# Variants of a minibinder against AP complex subunit sigma

The starting design is an 88-residue minibinder that lays two helices against a mostly helical face of its target, AP complex subunit sigma. All structures and binding effects here are model predictions, and experiments might show something different.

Target sequence: MLKFLLLVNKQGHTRVSQYYEHLDLEERTNIEAEITRKCLARSDDQCPFMEFKNFKVVYRRYASLLFIVGVDSDENELSILEFIHNFVETLDRYFSNVCELDVSLLFNILLTSLFYGKETN

Starting binder sequence: SLPPLTPEDRANILRFVRLLLEAARTFVREGIPITRDQKRGFRRILRLMGAGKERFEAQGDDADVRELVRLFREFKAAVEAVLRMPSQ

Here is the predicted structure of the unmutated complex.
């Protein structure tokens, strides 16, 4: 199951945060701070998976952004990694000169439409 | 310029255009509260898809190209409906 999506710039500032299940503010604050720090510290040639507490983090750098997706099931992480990979590759190959703002707006629109109402139930 | 699109690239592009079309339709169908930033996002994506459609068309006239042209027309209509929604 998806838990969250973060888009973070190279300085560690969160540009987009989206949660797919209810998490209290303290848990969200801890997740954003710790996971952002760890993902930014990893080199580009390290495995794009990392374990964190009771879930896994899948991440990929694209342009000036770092895509970070949290999942709570081992099997779902591979599907999410493949989605991010195909999405990024499609952007690179089909949409020349896609900027940070375009990526952020696209993910906001897609995630909002897919998960509308889930946080209230 | 960019390298020619592979069959896998074409399939991925068609999949993403269908995903974008469904997102626009869902905003309208469900009456999802939409922000000005989200409307700007739909406008920008529509422009990007138009430029990509032209590149796709330049590679030939086959079933994938015809499907993309059809999907793009539907996406444009769906985005126009989204832009008419009241902003939050």
């Amino acid at each position: 199951m998806l838990k969250f999506l973060l888009l973070v710039n190279k300085q560690g500032h969160t540009r987009v945060s989206q949660y797919y299940e209810h998490l209290d503010l303290e848990e969200r604050t801890n997740i954003e701070a710790e996971i952002t720090r760890k993902c930014l510290a990893r080199s580009d040639d390290q495995c794009p998976f990392m374990e964190f507490k009771n879930f896994k983090v899948v991440y990929r750098r694209y342009a000036s952004l770092l895509f970070i997706v949290g999942v709570d099931s081992d099997e779902n992480e591979l599907s999410i990694l493949e989605f991010i990979h195909n999405f990024v590759e499609t952007l690179d190959r089909y949409f020349s000169n896609v900027c940070e703002l375009d990526v952020s707006l696209l993910f906001n629109i897609l995630l909002t439409s897919l998960f509308y109402g889930k946080e209230t139930n | 310029s960019l390298p020619p699109l592979t069959p896998e690239d074409r399939a991925n592009i068609l999949r993403f255009v269908r995903l974008l079309l469904e997102a626009a339709r869902t905003f309208v169908r469900e009456g999802i509260p939409i922000t000005r930033d989200q409307k700007r996002g739909f406008r920008r994506i529509l422009r990007l898809m138009g430029a990509g459609k032209e590149r796709f068309e330049a590679q030939g006239d086959d079933a994938d190209v015809r499907e993309l042209v059809r999907l793009f027309r539907e996406f444009k209509a769906a985005v126009e409906a989204v832009l008419r929604m009241p902003s939050q």

Along binder helix 1, Asp9 forms a salt bridge with target Arg93, while Ile13, Phe16, Leu20 and Phe27 follow the target surface from Tyr94 to Ser113. The next loop rests on target Tyr116. Helix 2 covers target Phe95, Leu106 and Ile109, and its Arg44 pairs with target Asp102.

Each variant is made from, and compared with, the best design so far, called the parent sequence.

## Leucine 48 to phenylalanine

The leucine 48 to phenylalanine variant is predicted to engage the target about as strongly as the parent sequence does. The larger ring on helix 2 keeps target Phe95 and Asp102 and also reaches Val98. The added contact brings no clear benefit, so leucine stays.

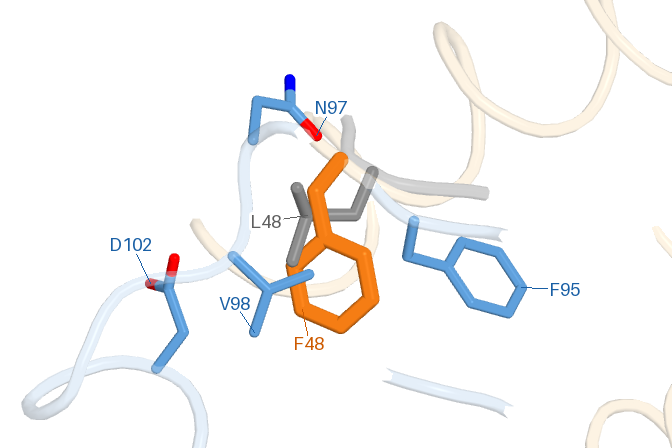
Leucine 48 to phenylalanine, with the old side chain gray, the new one orange, and target Phe95, Val98 and Asp102 blue. The close-ups each come from a single predicted structure, whose polar contacts are dashed; some don't hold up in repeat predictions, and the text doesn't count them.

## Leucine 5 to valine

Our model suggests that leucine 5 to valine severely hinders recognition of the target. This loop leucine only grazes target Arg93, yet the variant cannot be placed reliably. The contacts do not explain so large a loss.

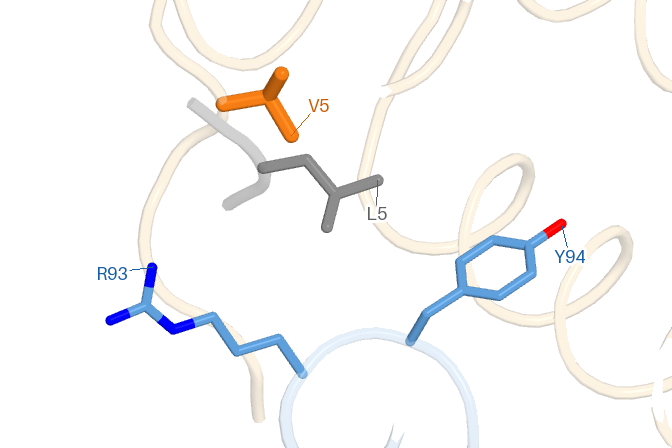
Leucine 5 to valine, overlaid on the parent pose near target Arg93 and Tyr94.

## Phenylalanine 56 to leucine

Against the target, phenylalanine 56 to leucine makes for an essentially unchanged binder in the prediction. The helix 2 ring brushes target Tyr94, whereas leucine holds no lasting contact, suggesting that this touch contributes little. The parent sequence stands.

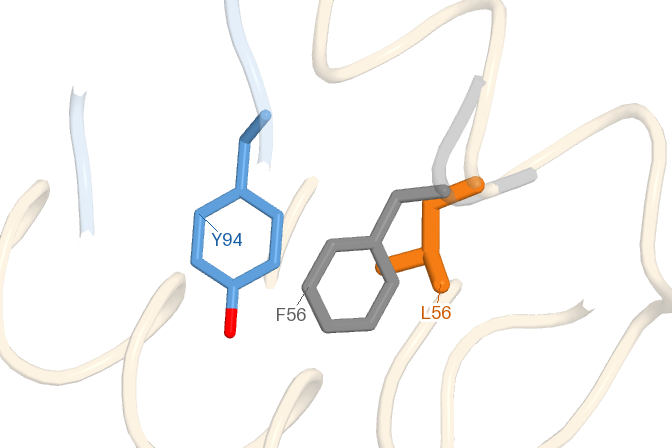
Phenylalanine 56 to leucine beside target Tyr94.

## Glutamate 30 to leucine, aspartate 37 to asparagine, arginine 44 to lysine

This triple variant is predicted to engage the target far less strongly than the parent sequence does. In the parent, Glu30 lies on target Tyr116, Asp37 skims target Leu105, and Arg44 pairs with target Asp102. Although lysine keeps the positive charge, no dependable binding arrangement emerges, and the three effects cannot be separated.

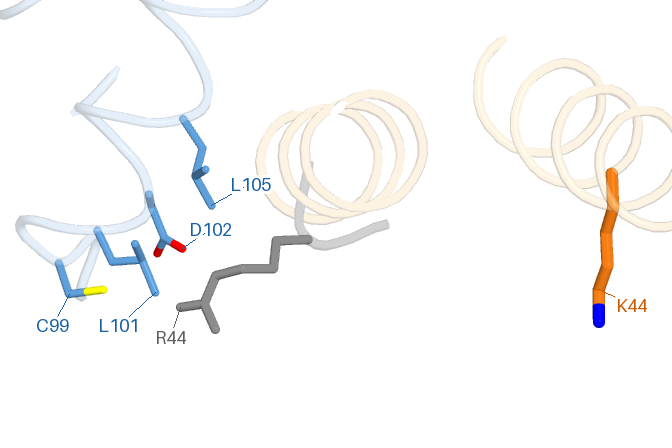
Arginine 44 to lysine, overlaid on the parent pose near target Leu101, Asp102 and Leu105.

## Isoleucine 45 to methionine

Our model suggests that isoleucine 45 to methionine has little effect on recognition of the target. Both hydrophobic side chains reach from helix 2 to target Leu106, and the longer, flexible methionine also meets Asp102. The substitution is not kept.

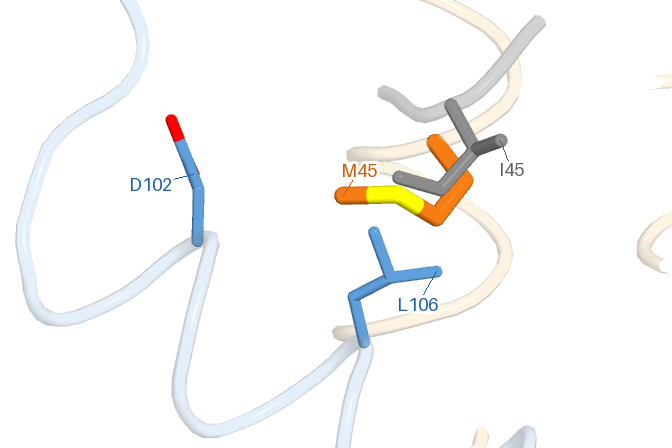
Isoleucine 45 to methionine beside target Asp102 and Leu106.

## Asparagine 12 to glutamine, phenylalanine 27 to tyrosine, methionine 49 to valine

Together, these substitutions make for a better predicted binder. Asn12 hardly reaches target Asn86 and Thr90, while the longer Gln12 rests on target Tyr94. Tyr27 keeps the ring's contacts with target Thr112 and Ser113 and adds Ile109. Val49 gives up methionine's hold on target Tyr94 and Phe95. The helix 1 gains may outweigh that loss, though no substitution can take sole credit. All three are carried forward.

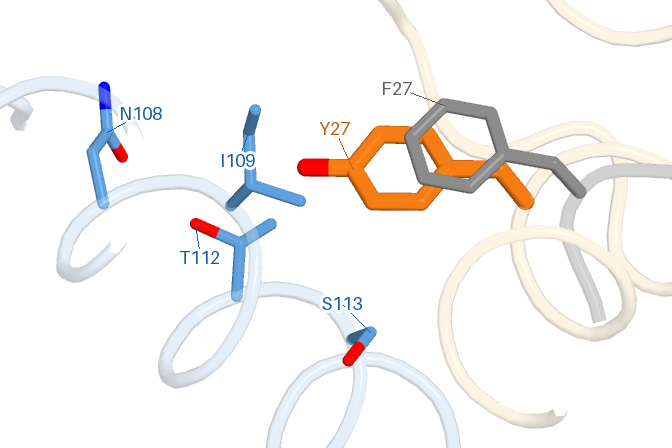
Phenylalanine 27 to tyrosine beside target Ile109, Thr112 and Ser113.

## Phenylalanine 16 to leucine, isoleucine 32 to glycine, phenylalanine 42 to leucine

This variant is expected to engage the target much less strongly than the parent sequence does. In the parent, Phe16 sits among target Thr90, Phe95, Leu106 and Leu110, Ile32 covers target Tyr116, and Phe42 meets target Ile109. Shrinking all three leaves no convincing complex, plausibly because too much hydrophobic surface disappears at once.

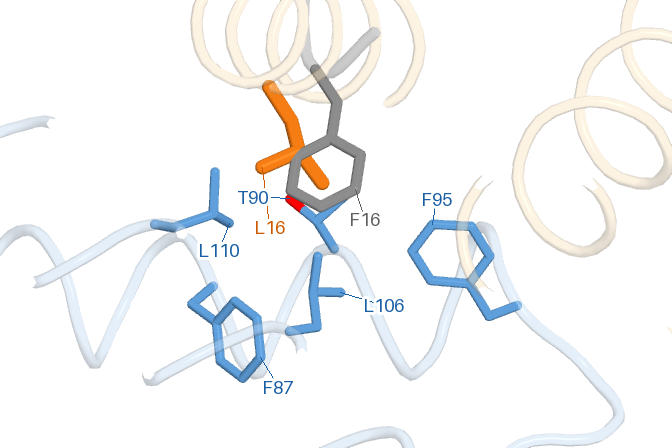
Phenylalanine 16 to leucine among target Phe87, Thr90, Phe95, Leu106 and Leu110.

## Glycine 41 to aspartate, phenylalanine 42 to glutamate

Our model suggests that this pair greatly hinders recognition of the target. Asp41 presses on target Leu105, which glycine only approached, while Glu42 nearly loses the ring's contact with target Ile109. Binder Tyr27 also leaves target Thr112 and Ser113. A likely cost is stripping water from two carboxylates beside hydrophobic side chains.

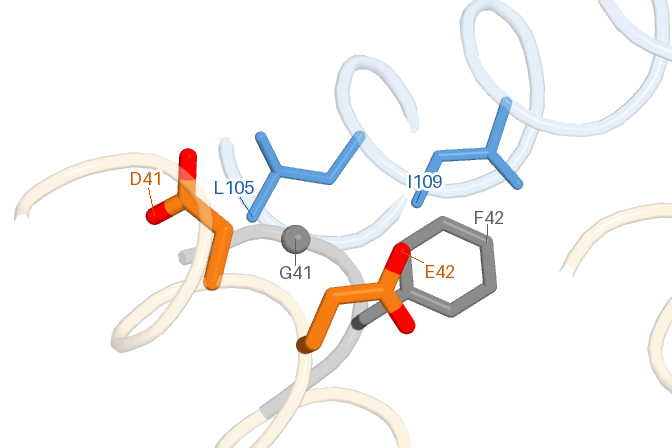
Glycine 41 to aspartate and phenylalanine 42 to glutamate beside target Leu105 and Ile109.

## Isoleucine 13 to leucine

Isoleucine 13 to leucine makes for a binder of about the same computed strength. Leucine stays on target Tyr94 and adds Phe95, so this helix 1 position appears to accept either isomer. Isoleucine is retained.

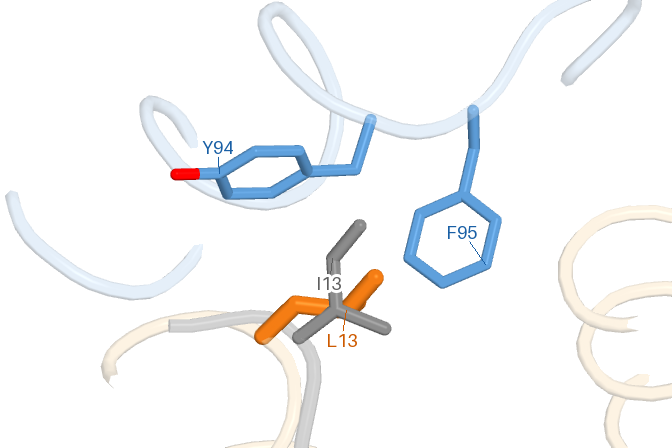
Isoleucine 13 to leucine beside target Tyr94 and Phe95.

## Leucine 19 to phenylalanine, leucine 20 to glycine, isoleucine 32 to leucine

As modelled, this variant engages the target less strongly than the parent sequence does. Phe19 firms up faint contacts with target Leu110 and Leu114 and adds Phe83, and Leu32 still covers target Tyr116. Gly20, however, almost loses target Leu110. Glycine removes packing surface and tends to destabilize helices, which may outweigh the neighboring gain.

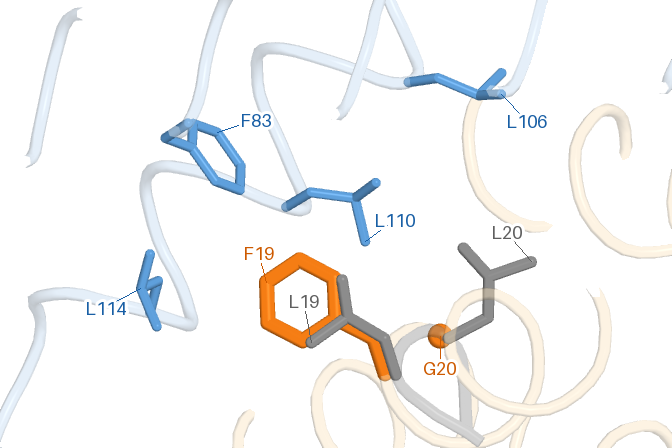
Leucine 19 to phenylalanine and leucine 20 to glycine near target Phe83, Leu106, Leu110 and Leu114.

## Alanine 23 to arginine

Our model suggests that alanine 23 to arginine sharply hinders recognition of the target. The alanine on helix 1 lightly touches target Leu110 and Ser113, and the variant finds no reliable placement. There may be too little room for a long, charged side chain.

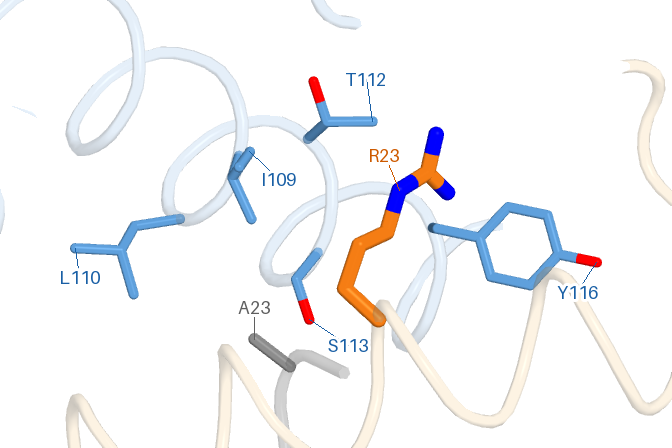
Alanine 23 to arginine near target Ile109, Leu110 and Ser113.

## Tyrosine 27 to glutamine, aspartate 37 to glutamate, leucine 48 to phenylalanine

Against the target, these substitutions make for a far worse predicted binder. Tyr27 spans target Ile109, Thr112 and Ser113, but Gln27 merely brushes Ser113. Glu37 loses a faint touch on target Leu105, while Phe48 adds target Leu91 and Val98 to Phe95. Since Phe48 alone was neutral in the starting design, the missing ring at 27 is a plausible cause, though it is not isolated.

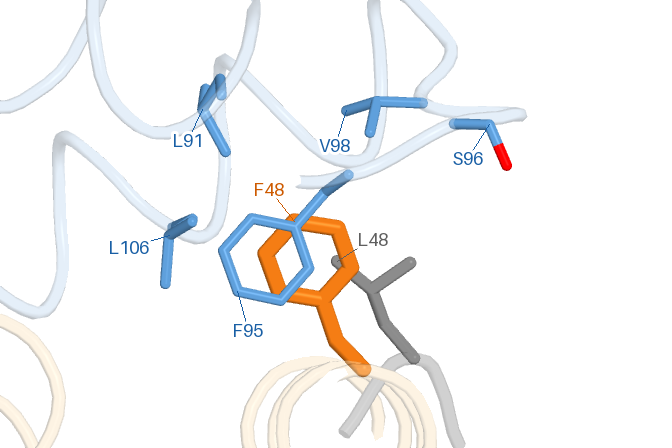
Leucine 48 to phenylalanine near target Leu91, Phe95 and Val98.

## Isoleucine 45 to phenylalanine

The isoleucine 45 to phenylalanine variant is predicted to engage the target more strongly than the parent sequence does. The ring keeps target Leu106 and extends to Ile109. Methionine made no clear difference here, so a broad, rigid side chain seems to fill this hydrophobic patch better than an aliphatic one. Phe45 joins the parent sequence.

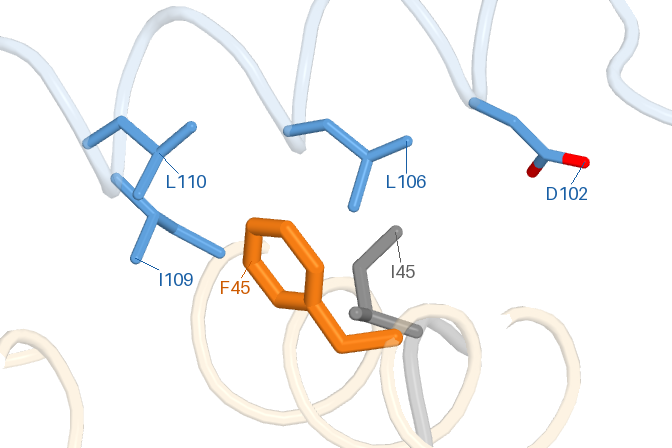
Isoleucine 45 to phenylalanine near target Leu106, Ile109 and Leu110.

## Leucine 20 to phenylalanine, glutamine 38 to leucine

Our model suggests that this pair enhances recognition of the target. Where Leu20 meets only target Leu110, Phe20 covers Leu106, Ile109 and Leu110. Leu38 rests on target Asn108 in place of glutamine's contact with Ile109. Binder Phe45 trades target Ile109 for Phe95, and Arg44 gains a hydrogen bond to the backbone of target Asn97. Fuller hydrophobic packing may explain the joint gain, and both substitutions are kept.

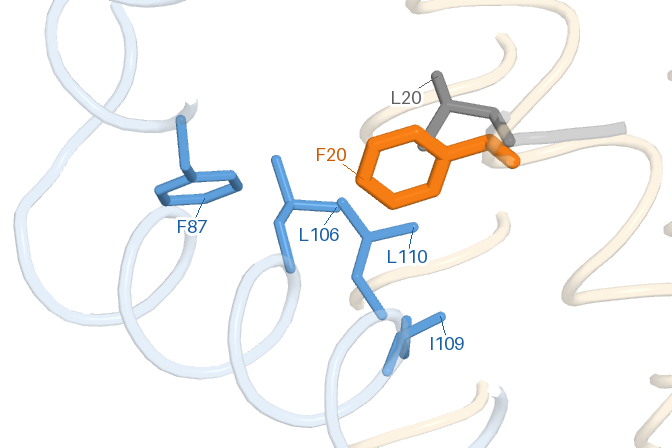
Leucine 20 to phenylalanine among target Phe87, Leu106, Ile109 and Leu110.

## Tyrosine 27 to phenylalanine, phenylalanine 45 to isoleucine

Restoring these two starting residues makes for a worse binder in the model. Phe27 keeps target Ile109 and Ser113 and adds Thr112, while Ile45 holds target Leu106 but loses Phe95. This fits the earlier benefit of a ring at 45, although either substitution may contribute.

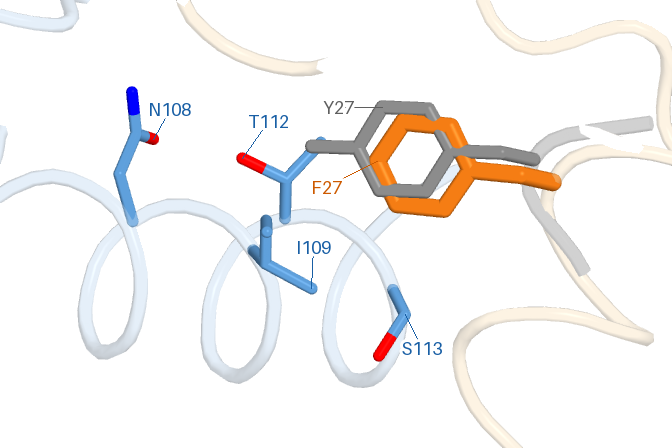
Tyrosine 27 to phenylalanine near target Ile109, Thr112 and Ser113.

## Isoleucine 13 to arginine, phenylalanine 45 to leucine

This double variant is computed to engage the target less strongly than the parent sequence does. Arg13 stays against target Tyr94 and adds a backbone hydrogen bond with it. Leu45, like isoleucine, keeps target Leu106 without reaching Phe95. The lost ring, the new charge at 13, or both may be responsible.

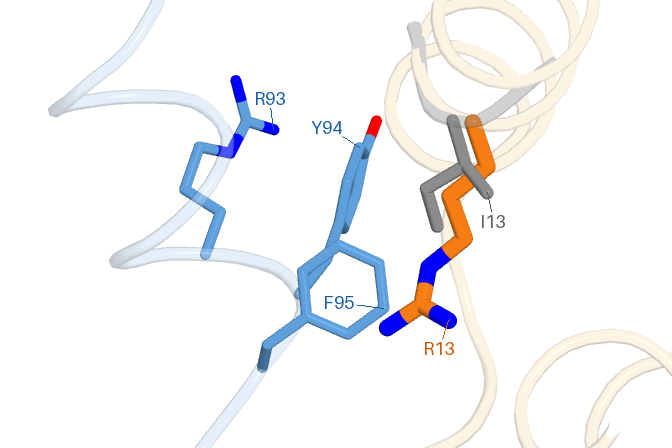
Isoleucine 13 to arginine beside target Arg93, Tyr94 and Phe95.

## Alanine 23 to arginine in the current parent sequence

Our model suggests that alanine 23 to arginine again severely hinders recognition of the target. Alanine skims target Ile109, Leu110 and Ser113. Arginine lies against target Ile109, Thr112 and Ser113, but the binder shifts: Gln12 loses target Thr90 and Tyr94, and Phe16 loses target Leu91. Making room for arginine apparently displaces the helix.

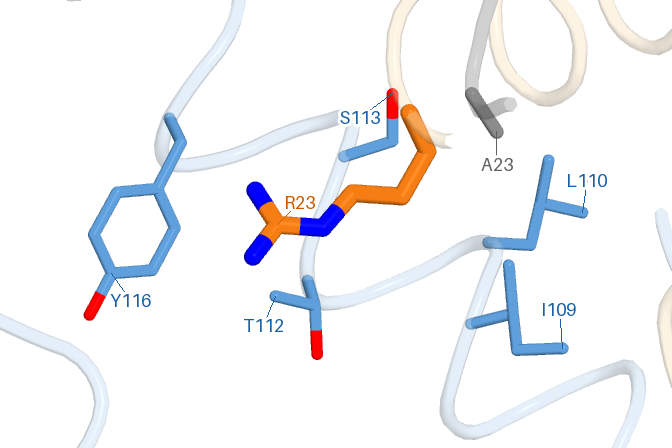
Alanine 23 to arginine beside target Ile109, Thr112 and Ser113.

## Aspartate 9 to tryptophan, phenylalanine 20 to methionine, arginine 40 to methionine

These substitutions are predicted to make for a worse binder. Trp9 lies on target Arg93 and Tyr94 but lacks aspartate's hydrogen bond to Tyr94. Met20 meets the same target residues as the ring it replaces, and position 40 stays peripheral, near target Leu101. Hydrogen bonds from Gln12 to target Thr90 and from Arg44 to target Asn97 also disappear, so lost polar contacts may share the blame.

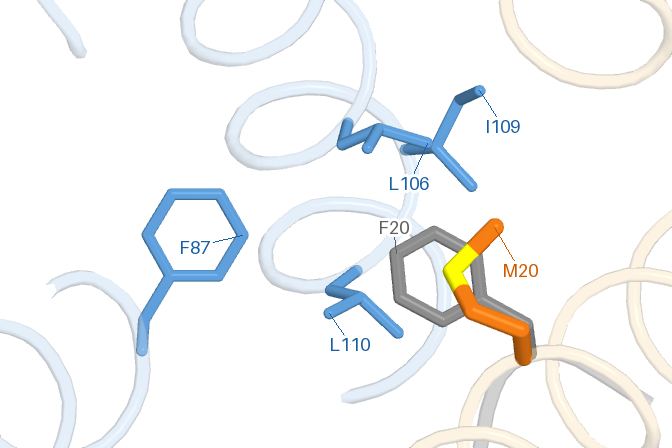
Phenylalanine 20 to methionine among target Phe87, Leu106, Ile109 and Leu110.

## Tyrosine 27 to phenylalanine

The tyrosine 27 to phenylalanine variant is predicted to engage the target less strongly than the parent sequence does. Phenylalanine keeps target Ile109 and Ser113 and even adds Thr112, so the contacts do not explain the loss. The hydroxyl is the only chemical difference and may suit this partly polar surface. Tyrosine stays.

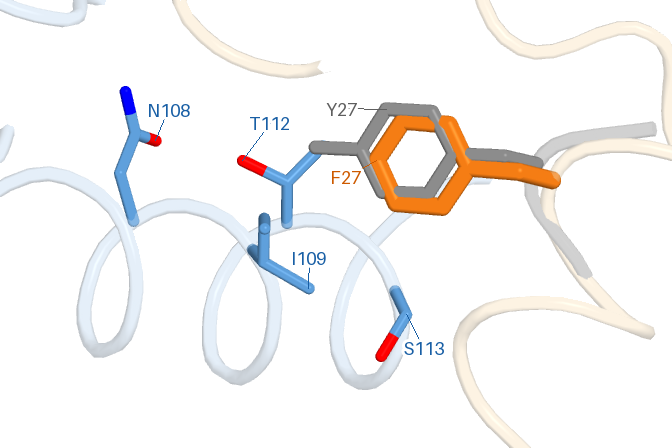
Tyrosine 27 to phenylalanine beside target Asn108, Ile109, Thr112 and Ser113.

## The best design

The best design comes from the leucine 20 to phenylalanine and glutamine 38 to leucine variant, which also inherits Gln12, Tyr27, Phe45 and Val49. It is predicted to bind far better than the starting design, and its interface is modelled with confidence.

Final binder sequence: SLPPLTPEDRAQILRFVRLFLEAARTYVREGIPITRDLKRGFRRFLRLVGAGKERFEAQGDDADVRELVRLFREFKAAVEAVLRMPSQ

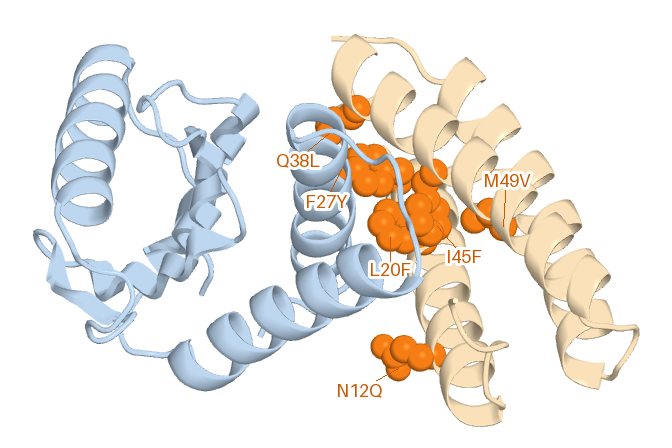
The final complex, with the target pale blue, the binder pale orange, and side chains that differ from the start as orange spheres.

## What this target wants from a binder

The predictions favor an aromatic core over the target's hydrophobic face. Binder Phe16 covers target Phe87, Leu91 and Phe95, while Phe20, Phe42 and Phe45 together cover target Leu106, Ile109 and Leu110. Single substitutions support phenylalanine over isoleucine at 45 and tyrosine over phenylalanine at 27, beside target Ile109 and Ser113. Evidence for the other rings comes only from combined substitutions.

Around this core, the favored design keeps polar partners: Asp9 for target Tyr94, Gln12 for target Thr90, and Arg44 for target Asp102 and the Asn97 backbone. Hydrophobic residues at 13, 32 and 48 cover target Tyr94, Tyr116 and Phe95, respectively, with some latitude in shape at 13 and 48.

The predictions disfavor arginine in place of the small Ala23 and valine in place of Leu5. They also disfavor combinations that put acids at 41 and 42, shrink the core rings, or introduce glycine at packing positions. Extra contacts alone do not ensure stronger predicted binding.